Mutating a minibinder against a peptidase M14 domain

The target came from a peptidase M14 domain-containing protein of Acidobacteriota: MNITITAQSPKEFAEVWEKQHISNIFPSDVRHKDLQNYLEQLKKIGLKVEEVGRSYANREIYQVEWGTGKLKVFMWSQMHGDEPTATSAVVDMLAFLQTSKLGWVKKLRESITLRVVPMLNPDGAELFTRRNLQSIDINRDAQNLVTPEGQLLKKLRDEWKPDIGLTSTIKTR

The starting binder had 63 residues: DIIEKRLNKIAKEYLDDDDDEDKGPIIYLAVAWAQFGAMRAMRDNDDDDDDDEVEVTINIIKF

Co-folded model of the target and the binder:
Amino acid sequence: MNITITAQSPKEFAEVWEKQHISNIFPSDVRHKDLQNYLEQLKKIGLKVEEVGRSYANREIYQVEWGTGKLKVFMWSQMHGDEPTATSAVVDMLAFLQTSKLGWVKKLRESITLRVVPMLNPDGAELFTRRNLQSIDINRDAQNLVTPEGQLLKKLRDEWKPDIGLTSTIKTR
Amino acid sequence: DIIEKRLNKIAKEYLDDDDDEDKGPIIYLAVAWAQFGAMRAMRDNDDDDDDDEVEVTINIIKF
Repeated sequence: MNITITAQSPKEFAEVWEKQHISNIFPSDVRHKDLQNYLEQLKKIGLKVEEVGRSYANREIYQVEWGTGKLKVFMWSQMHGDEPTATSAVVDMLAFLQTSKLGWVKKLRESITLRVVPMLNPDGAELFTRRNLQSIDINRDAQNLVTPEGQLLKKLRDEWKPDIGLTSTIKTR
Repeated sequence: DIIEKRLNKIAKEYLDDDDDEDKGPIIYLAVAWAQFGAMRAMRDNDDDDDDDEVEVTINIIKF
């Protein structure tokens, strides 16, 4: 099932976003160190952030957990290092979910347990390349499992057995 | 809250009146991620003018 949202500049929503977002760097400039800084901010507001693996060049890969419900939701972004916008978005979303006092957010927290890997390919993000440092598209590695990033993704899914997975594609027209 | 009103409006477009409540949490989560993604992308495209559009697609996978 795909949900496609086309957004035009909703000025009032932009003004609220400006006051609440953590992401303060253009997504195409966000590197592994910058993500680590964002994740420290999420830890300070109470989110559970754990190193769950390492990339080919030995960069840490992190997972954030939110919620207490029985429906297990697994999200990952930036499998391709040159597709960075969803990573910044998910950091901002997690900060919103953690700090919001809105009724629907409280219901969501009780309904799901969410695990997010914001930057699956930190080596690709560092160089702004689609592929990892083995020059392999991780999205195509599911059968051969020769990348540490692909192996990590499979391990995280197999051990936790999530019910639902979410991924994102963002295009500017 | 403006964010909640925006999310509720969009999420209702994807909820089937005949479906059960189990879809609701996932739809709200997907819409939230998409809205933050759209805002991040529009902010990076320089200004608030109405000629920029961002398309965000969230893929939902049942395991």

The site combined target helices, bearing Phe13, Trp17, Met93 and Trp104, with target strands around residues 1–7 and 164–173. The binder laid two helices against this surface, and its C-terminal strand ran between those strands, hydrogen-bonding to both backbones. All structures and binding outcomes here were computer predictions, not measurements. Each variant was built on the best design so far, the incumbent, and compared with it.

When it came to Y28V, L29W and F36I, predicted binding got far worse. In the binder's second helix, Tyr28 had rested on target Trp104, Leu29 among target Val73, Met75, Met93 and Leu166, and Phe36 against target Trp17 and Phe96. The model could not place this variant reliably, so crowding by the tryptophan and gaps left by the smaller residues were only possible explanations.

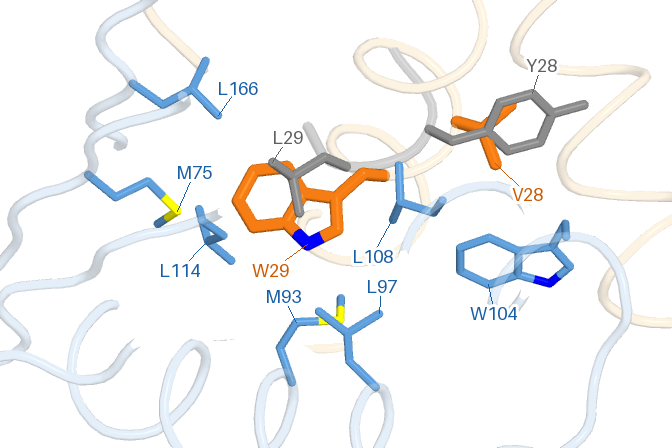
L29W and Y28V near target Met93, Trp104 and Leu166, with old side chains gray, new ones orange and target residues blue. Throughout, dashed lines are the polar contacts of just the one model drawn; only those that persist from model to model count as bonds in the text.

By the model's reckoning, the W33E, A34G and I60F variant was a weaker binder than the incumbent. Binder Trp33 had filled a largely nonpolar pocket lined by target Met75, Ala86, Val90, Met93 and Leu166. Glutamate touched Val90 and hydrogen-bonded to Ser168 there, probably a poor exchange for the ring. Binder Gly34 lost target Ile5, while Phe60, in the strand, traded target Ile3 for Leu166.

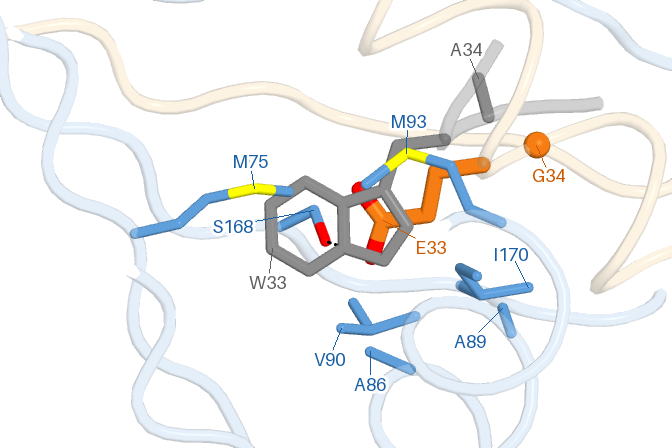
W33E and A34G with target Met75, Val90, Met93 and Ser168.

Modeling suggested that, with I2V and D47N, the binder retained its affinity. Shortening residue 2 in the first helix gave up target Phe13 and Val16 but kept Glu12, so those contacts seemed dispensable. Loop residue 47 made no lasting contact in either form. The starting design remained the incumbent.

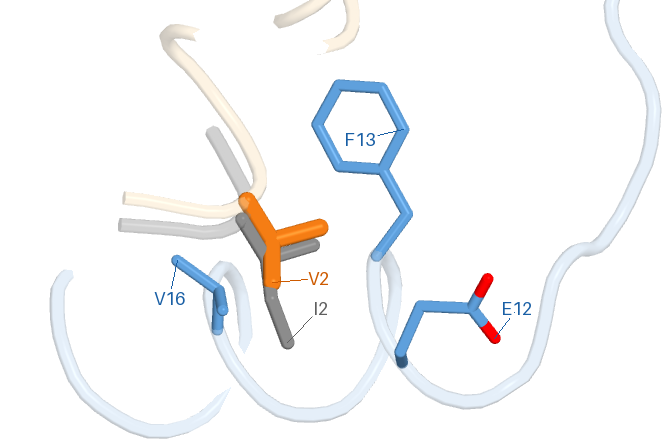
I2V beside target Glu12, Phe13 and Val16.

The predicted outcome of M39R, D48L and E53L was no real change in binding. Binder Arg39 gave up methionine's contacts with target Pro10 and Phe13 but formed a salt bridge with Glu18. Binder Leu48 reached target Thr172, while Leu53 lost a hydrogen bond to target Gln8. Gains and losses may have cancelled, and none of these mutations was kept.

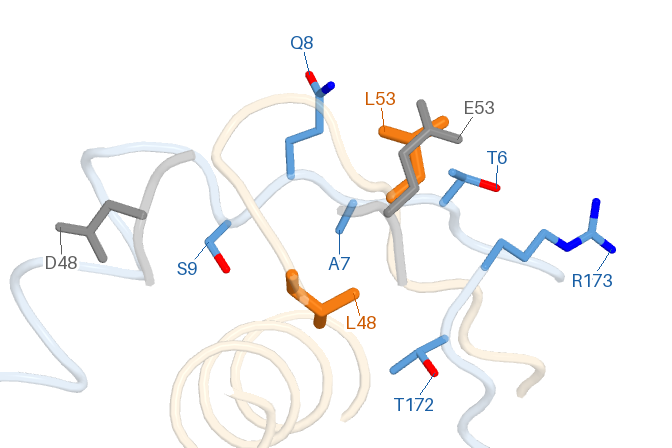
E53L and D48L near target Thr6, Gln8 and Thr172.

With P25A, M42F and I61E, predicted binding got better, and this variant became the incumbent. Binder Ala25 only grazed target Ser111, and Phe42 lay along target residues 7–9, much as methionine had. Binder Glu61 lost contact with target Trp76 but kept its backbone bond to Gly165. These contacts did not explain the gain, though alanine generally suits a helix better than proline.

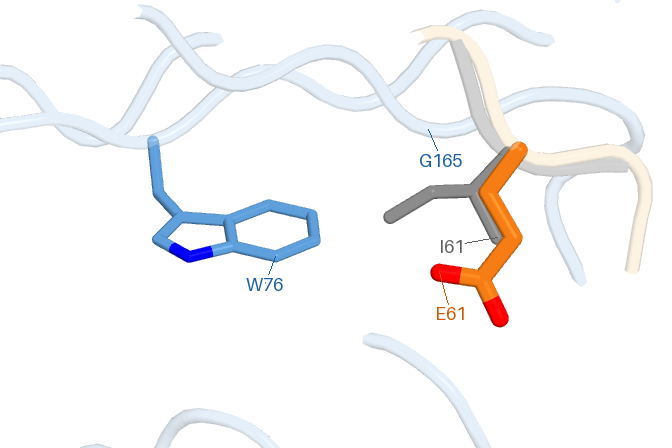
I61E beside target Trp76 and Gly165.

The model rated the D47F and E53V variant a stronger binder than the incumbent, and both mutations were carried forward. Phe47 gave the binder's acidic loop a nonpolar contact with target Thr172. Binder Val53 lost target Thr6 but held its backbone bond to Arg173. The new ring may have helped, as may valine's preference for strands, but the two were not tested separately.

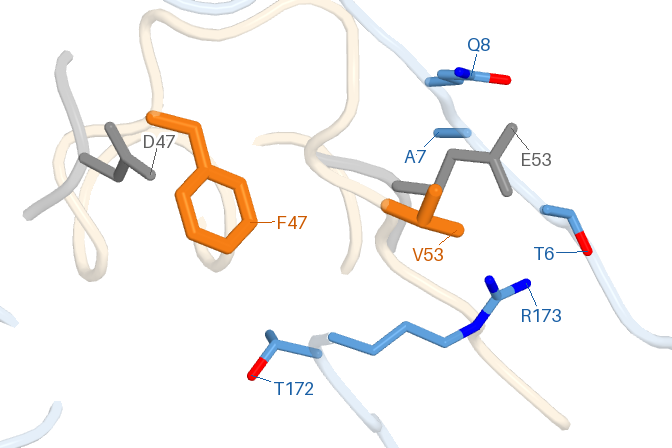
E53V and D47F near target Thr6, Thr172 and Arg173.

Modeling suggested that, with R40K and I58P, the binder lost much of its affinity, and no reliable structure emerged. Binder Arg40 had lain against target Trp17, Pro27, Thr85 and Ser88. Binder Ile58 had paired with the backbone of target Ile3 and touched Leu166. Proline lacks a backbone NH and distorts strands, making it the likelier culprit, although lysine could have contributed.

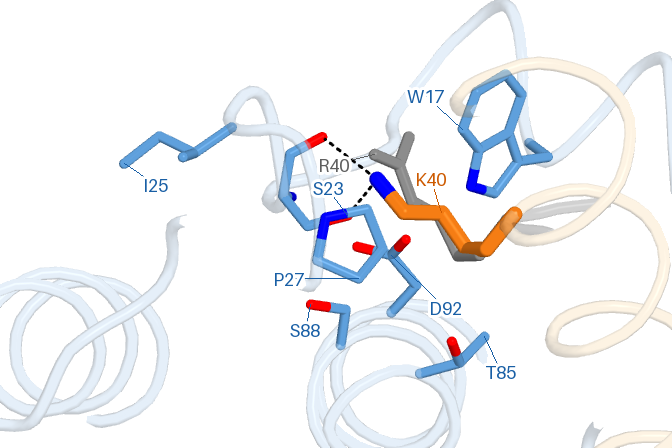
R40K among target Trp17, Pro27, Thr85 and Ser88.

The computed outcome of I27T, E55Q and F63E was a loss of binding. Binder Thr27 and Gln55 kept their predecessors' contacts. At the binder's C-terminus, Glu63 formed a salt bridge with target Arg157 but lost the ring's contacts with Trp76 and Gly165. A charge may have suited this partly nonpolar patch poorly, as may a polar threonine against target Ile3.

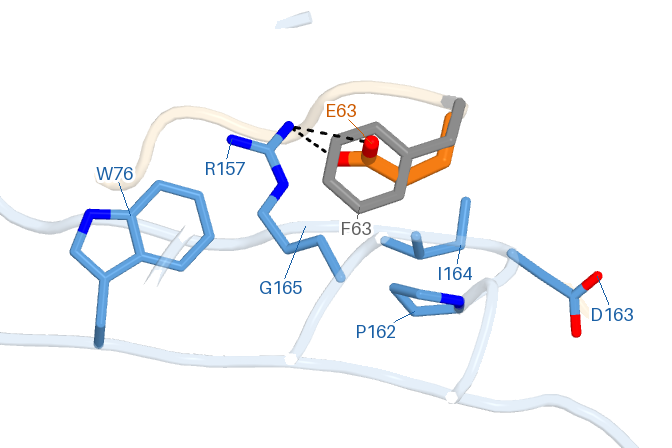
F63E with target Trp76, Arg157 and Ile164.

When it came to L7Y and W33G, predicted binding got worse. Binder Tyr7 did not keep leucine's contact with target Trp104. Glycine at 33 all but emptied the tryptophan's pocket, only brushing target Met93. Together with the earlier glutamate, this suggested that the pocket needed nonpolar bulk, though neither replacement was made alone.

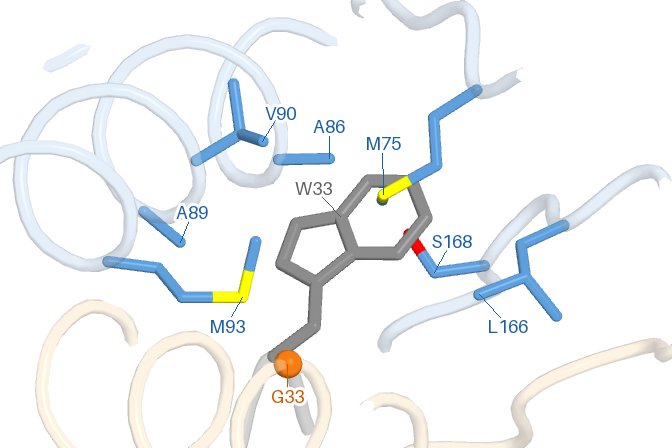
W33G amid target Met75, Ala86, Met93 and Leu166.

By the model's reckoning, the D44H, E55R and V56T variant was a far weaker binder than the incumbent. Binder His44 lost target Pro27, Arg55 lost target Thr4, and the salt bridge from binder Arg43 to target Glu18 disappeared. The strand stayed paired, but Thr56 put a hydroxyl against target Ile170, and Arg55 put a positive charge near target Lys171. Either might have hurt, though the modest contact changes hardly explained so large a drop.

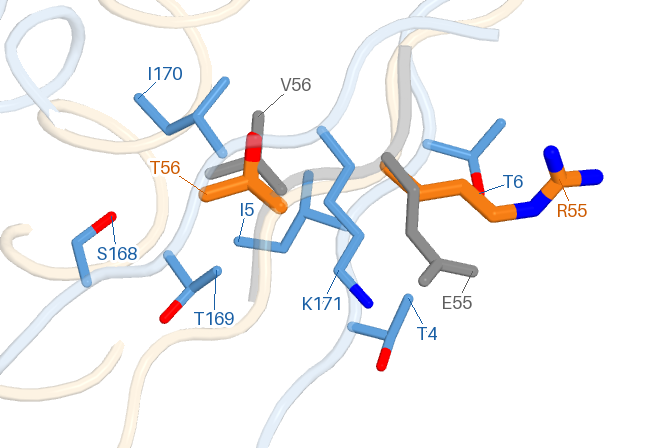
E55R and V56T with target Thr4, Ile5, Ile170 and Lys171.

Modeling suggested that L7D, V53A and T57A cost the binder a great deal of affinity. Binder Asp7 lost target Trp104, and Ala57 lost both target Asn2 and a hydrogen bond to Thr4. The backbone bonds at 53 and 57 survived, but alanine favors strands less than valine or threonine, so the strand may also have become less stable.

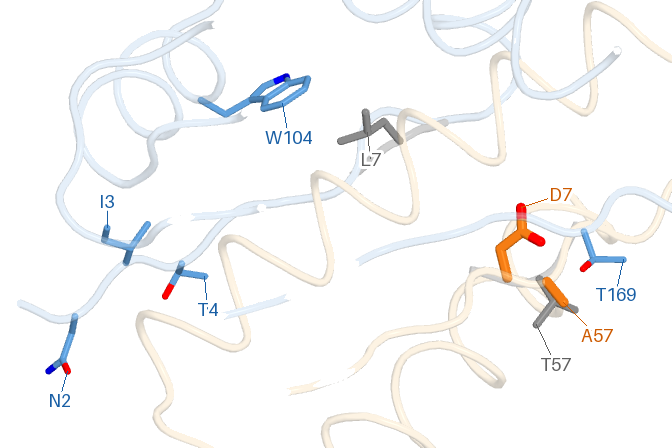
T57A and L7D with target Asn2, Thr4 and Trp104.

The predicted outcome of I10V, A11K and Y28F was a loss of binding. Binder Val10 scarcely reached target Ile5, which the longer isoleucine had covered. Binder Phe28 still met target Trp104, and residue 11 had no lasting contact before or after. Looser packing of the first helix was one plausible cause.

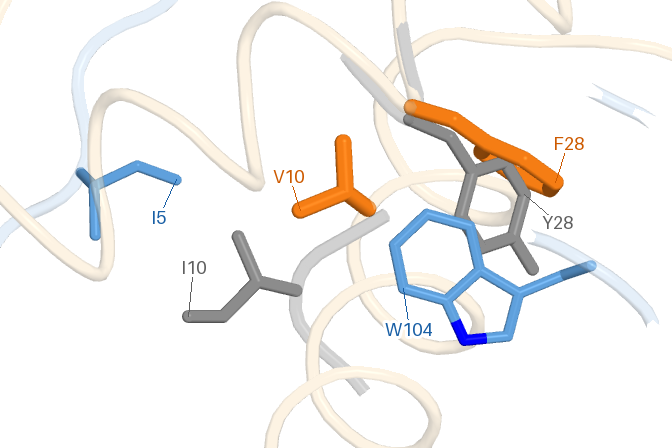
Y28F and I10V with target Trp104 and Ile5.

With E4L, Y14T and R40W, predicted binding got worse. Binder Leu4 added target Trp104, and Trp40 spread over target Ile25 and Phe26 while hydrogen-bonding to Ser23 and Asp92. However, binder Thr14 lost tyrosine's hydrogen bond to the backbone of target Thr4 and most of its contact with Ile3. That loss may have outweighed the additions, or tryptophan may have fitted less well than arginine.

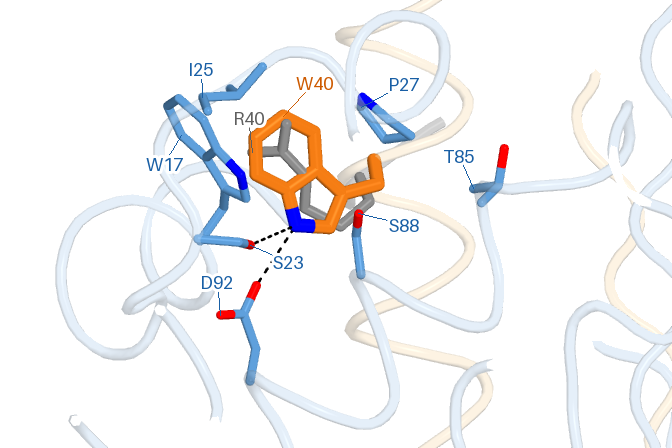
R40W among target Trp17, Ser23, Ile25 and Asp92.

The model judged the D44Q, D48S and F63I variant about as good a binder as the incumbent, which stayed in place. Binder Gln44 kept target Pro27 but lost Phe26, and Ser48 made no lasting contact. Binder Ile63 lost target Trp76 and Arg157 while keeping Pro162 and Ile164. Since the glutamate variant had also lost Trp76, nonpolar character at 63 may have mattered more than that particular contact.

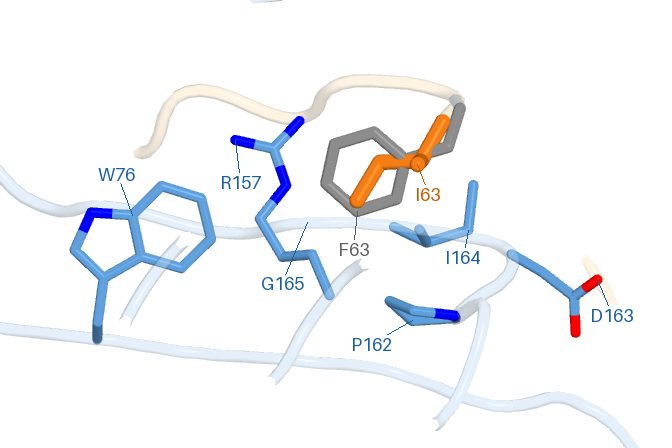
F63I with target Trp76, Pro162 and Ile164.

Modeling suggested that, with D49N, D52L and I60V, the binder gained affinity, making this the new incumbent. Binder Asn49 and Leu52 touched the target only lightly but removed negative charge from the acidic loop. Binder Val60 kept its backbone bond to target Met1 and its contact with Leu166, while its side chain swapped Ile3 for Met1. Binder Ala30 now met target Ile3, and Arg6 formed a salt bridge with target Glu12. Reduced loop charge or better packing could each have contributed.

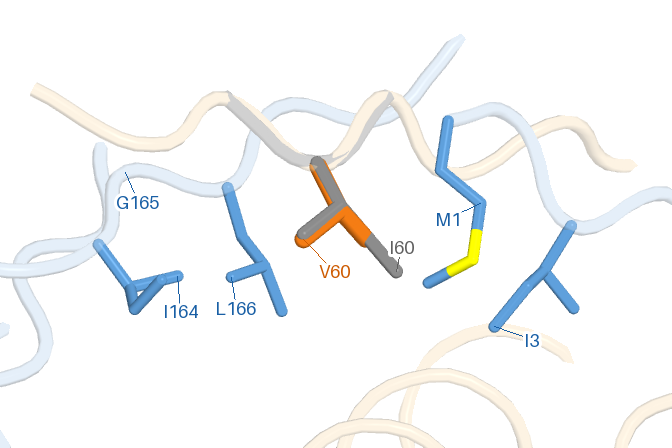
I60V with target Met1, Ile3 and Leu166.

The computed outcome of I2L, G24E and D51G was no real change in binding, and they were not kept. Binder Leu2 held target Val16 but lost Glu12, while Glu24 and Gly51 only skimmed target Lys107 and Arg173, respectively. All three positions appeared peripheral.

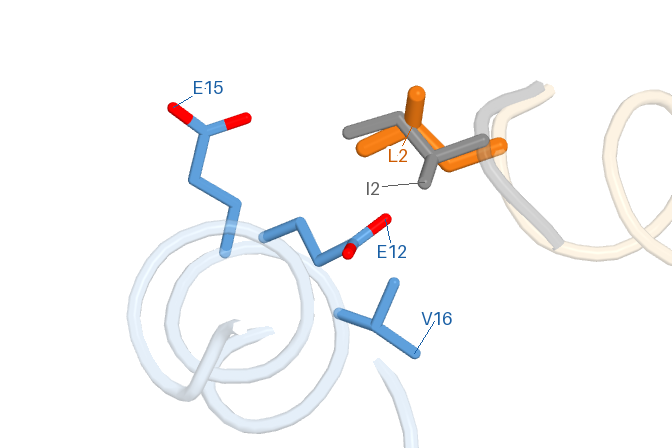
I2L beside target Glu12, Glu15 and Val16.

The best design overall carried P25A, M42F, D47F, D49N, D52L, E53V, I60V and I61E. It was predicted to bind far better than the start, with a confidently modeled interface in which binder Phe47 had moved onto target Pro10, Phe13, Ala14 and Trp17.

Its sequence was: DIIEKRLNKIAKEYLDDDDDEDKGAIIYLAVAWAQFGAMRAFRDNDFDNDDLVVEVTINVEKF

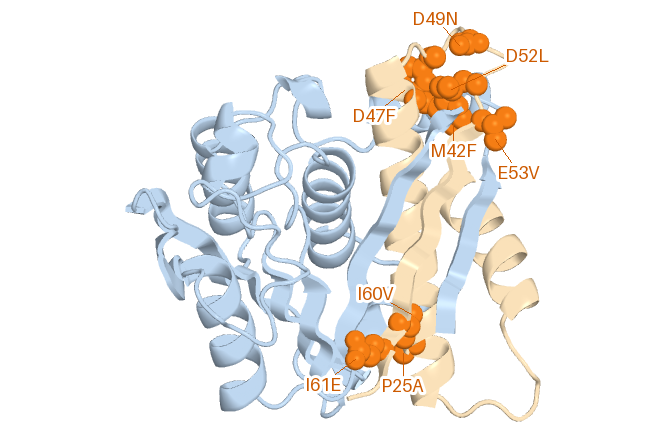
The final complex, with the target pale blue, the binder pale orange and side chains that differ from the start as orange spheres.

Although mutations always came in groups, the predictions favored a consistent pattern. The binder's second helix carried the nonpolar core, with Trp33 in the target's Met75–Met93 pocket, flanked by Leu29 and Phe36, while Arg40 lay by target Trp17 and Asp92. Binder Leu7 and Tyr28 covered target Trp104, and Ile10 and Tyr14 covered target Ile5 and Ile3. The binder's strand paired with the target on both sides, with β-branched residues at 53, 56, 57, 58 and 60, and a nonpolar side chain at 63.

The predictions also favored a less acidic loop bearing some hydrophobic residues, and tolerated conservative changes at binder position 2. They argued against emptying or charging the Trp33 pocket, putting proline or alanine in the strand, and shortening the side chains that covered the target's N-terminal strand at binder positions 10 and 14.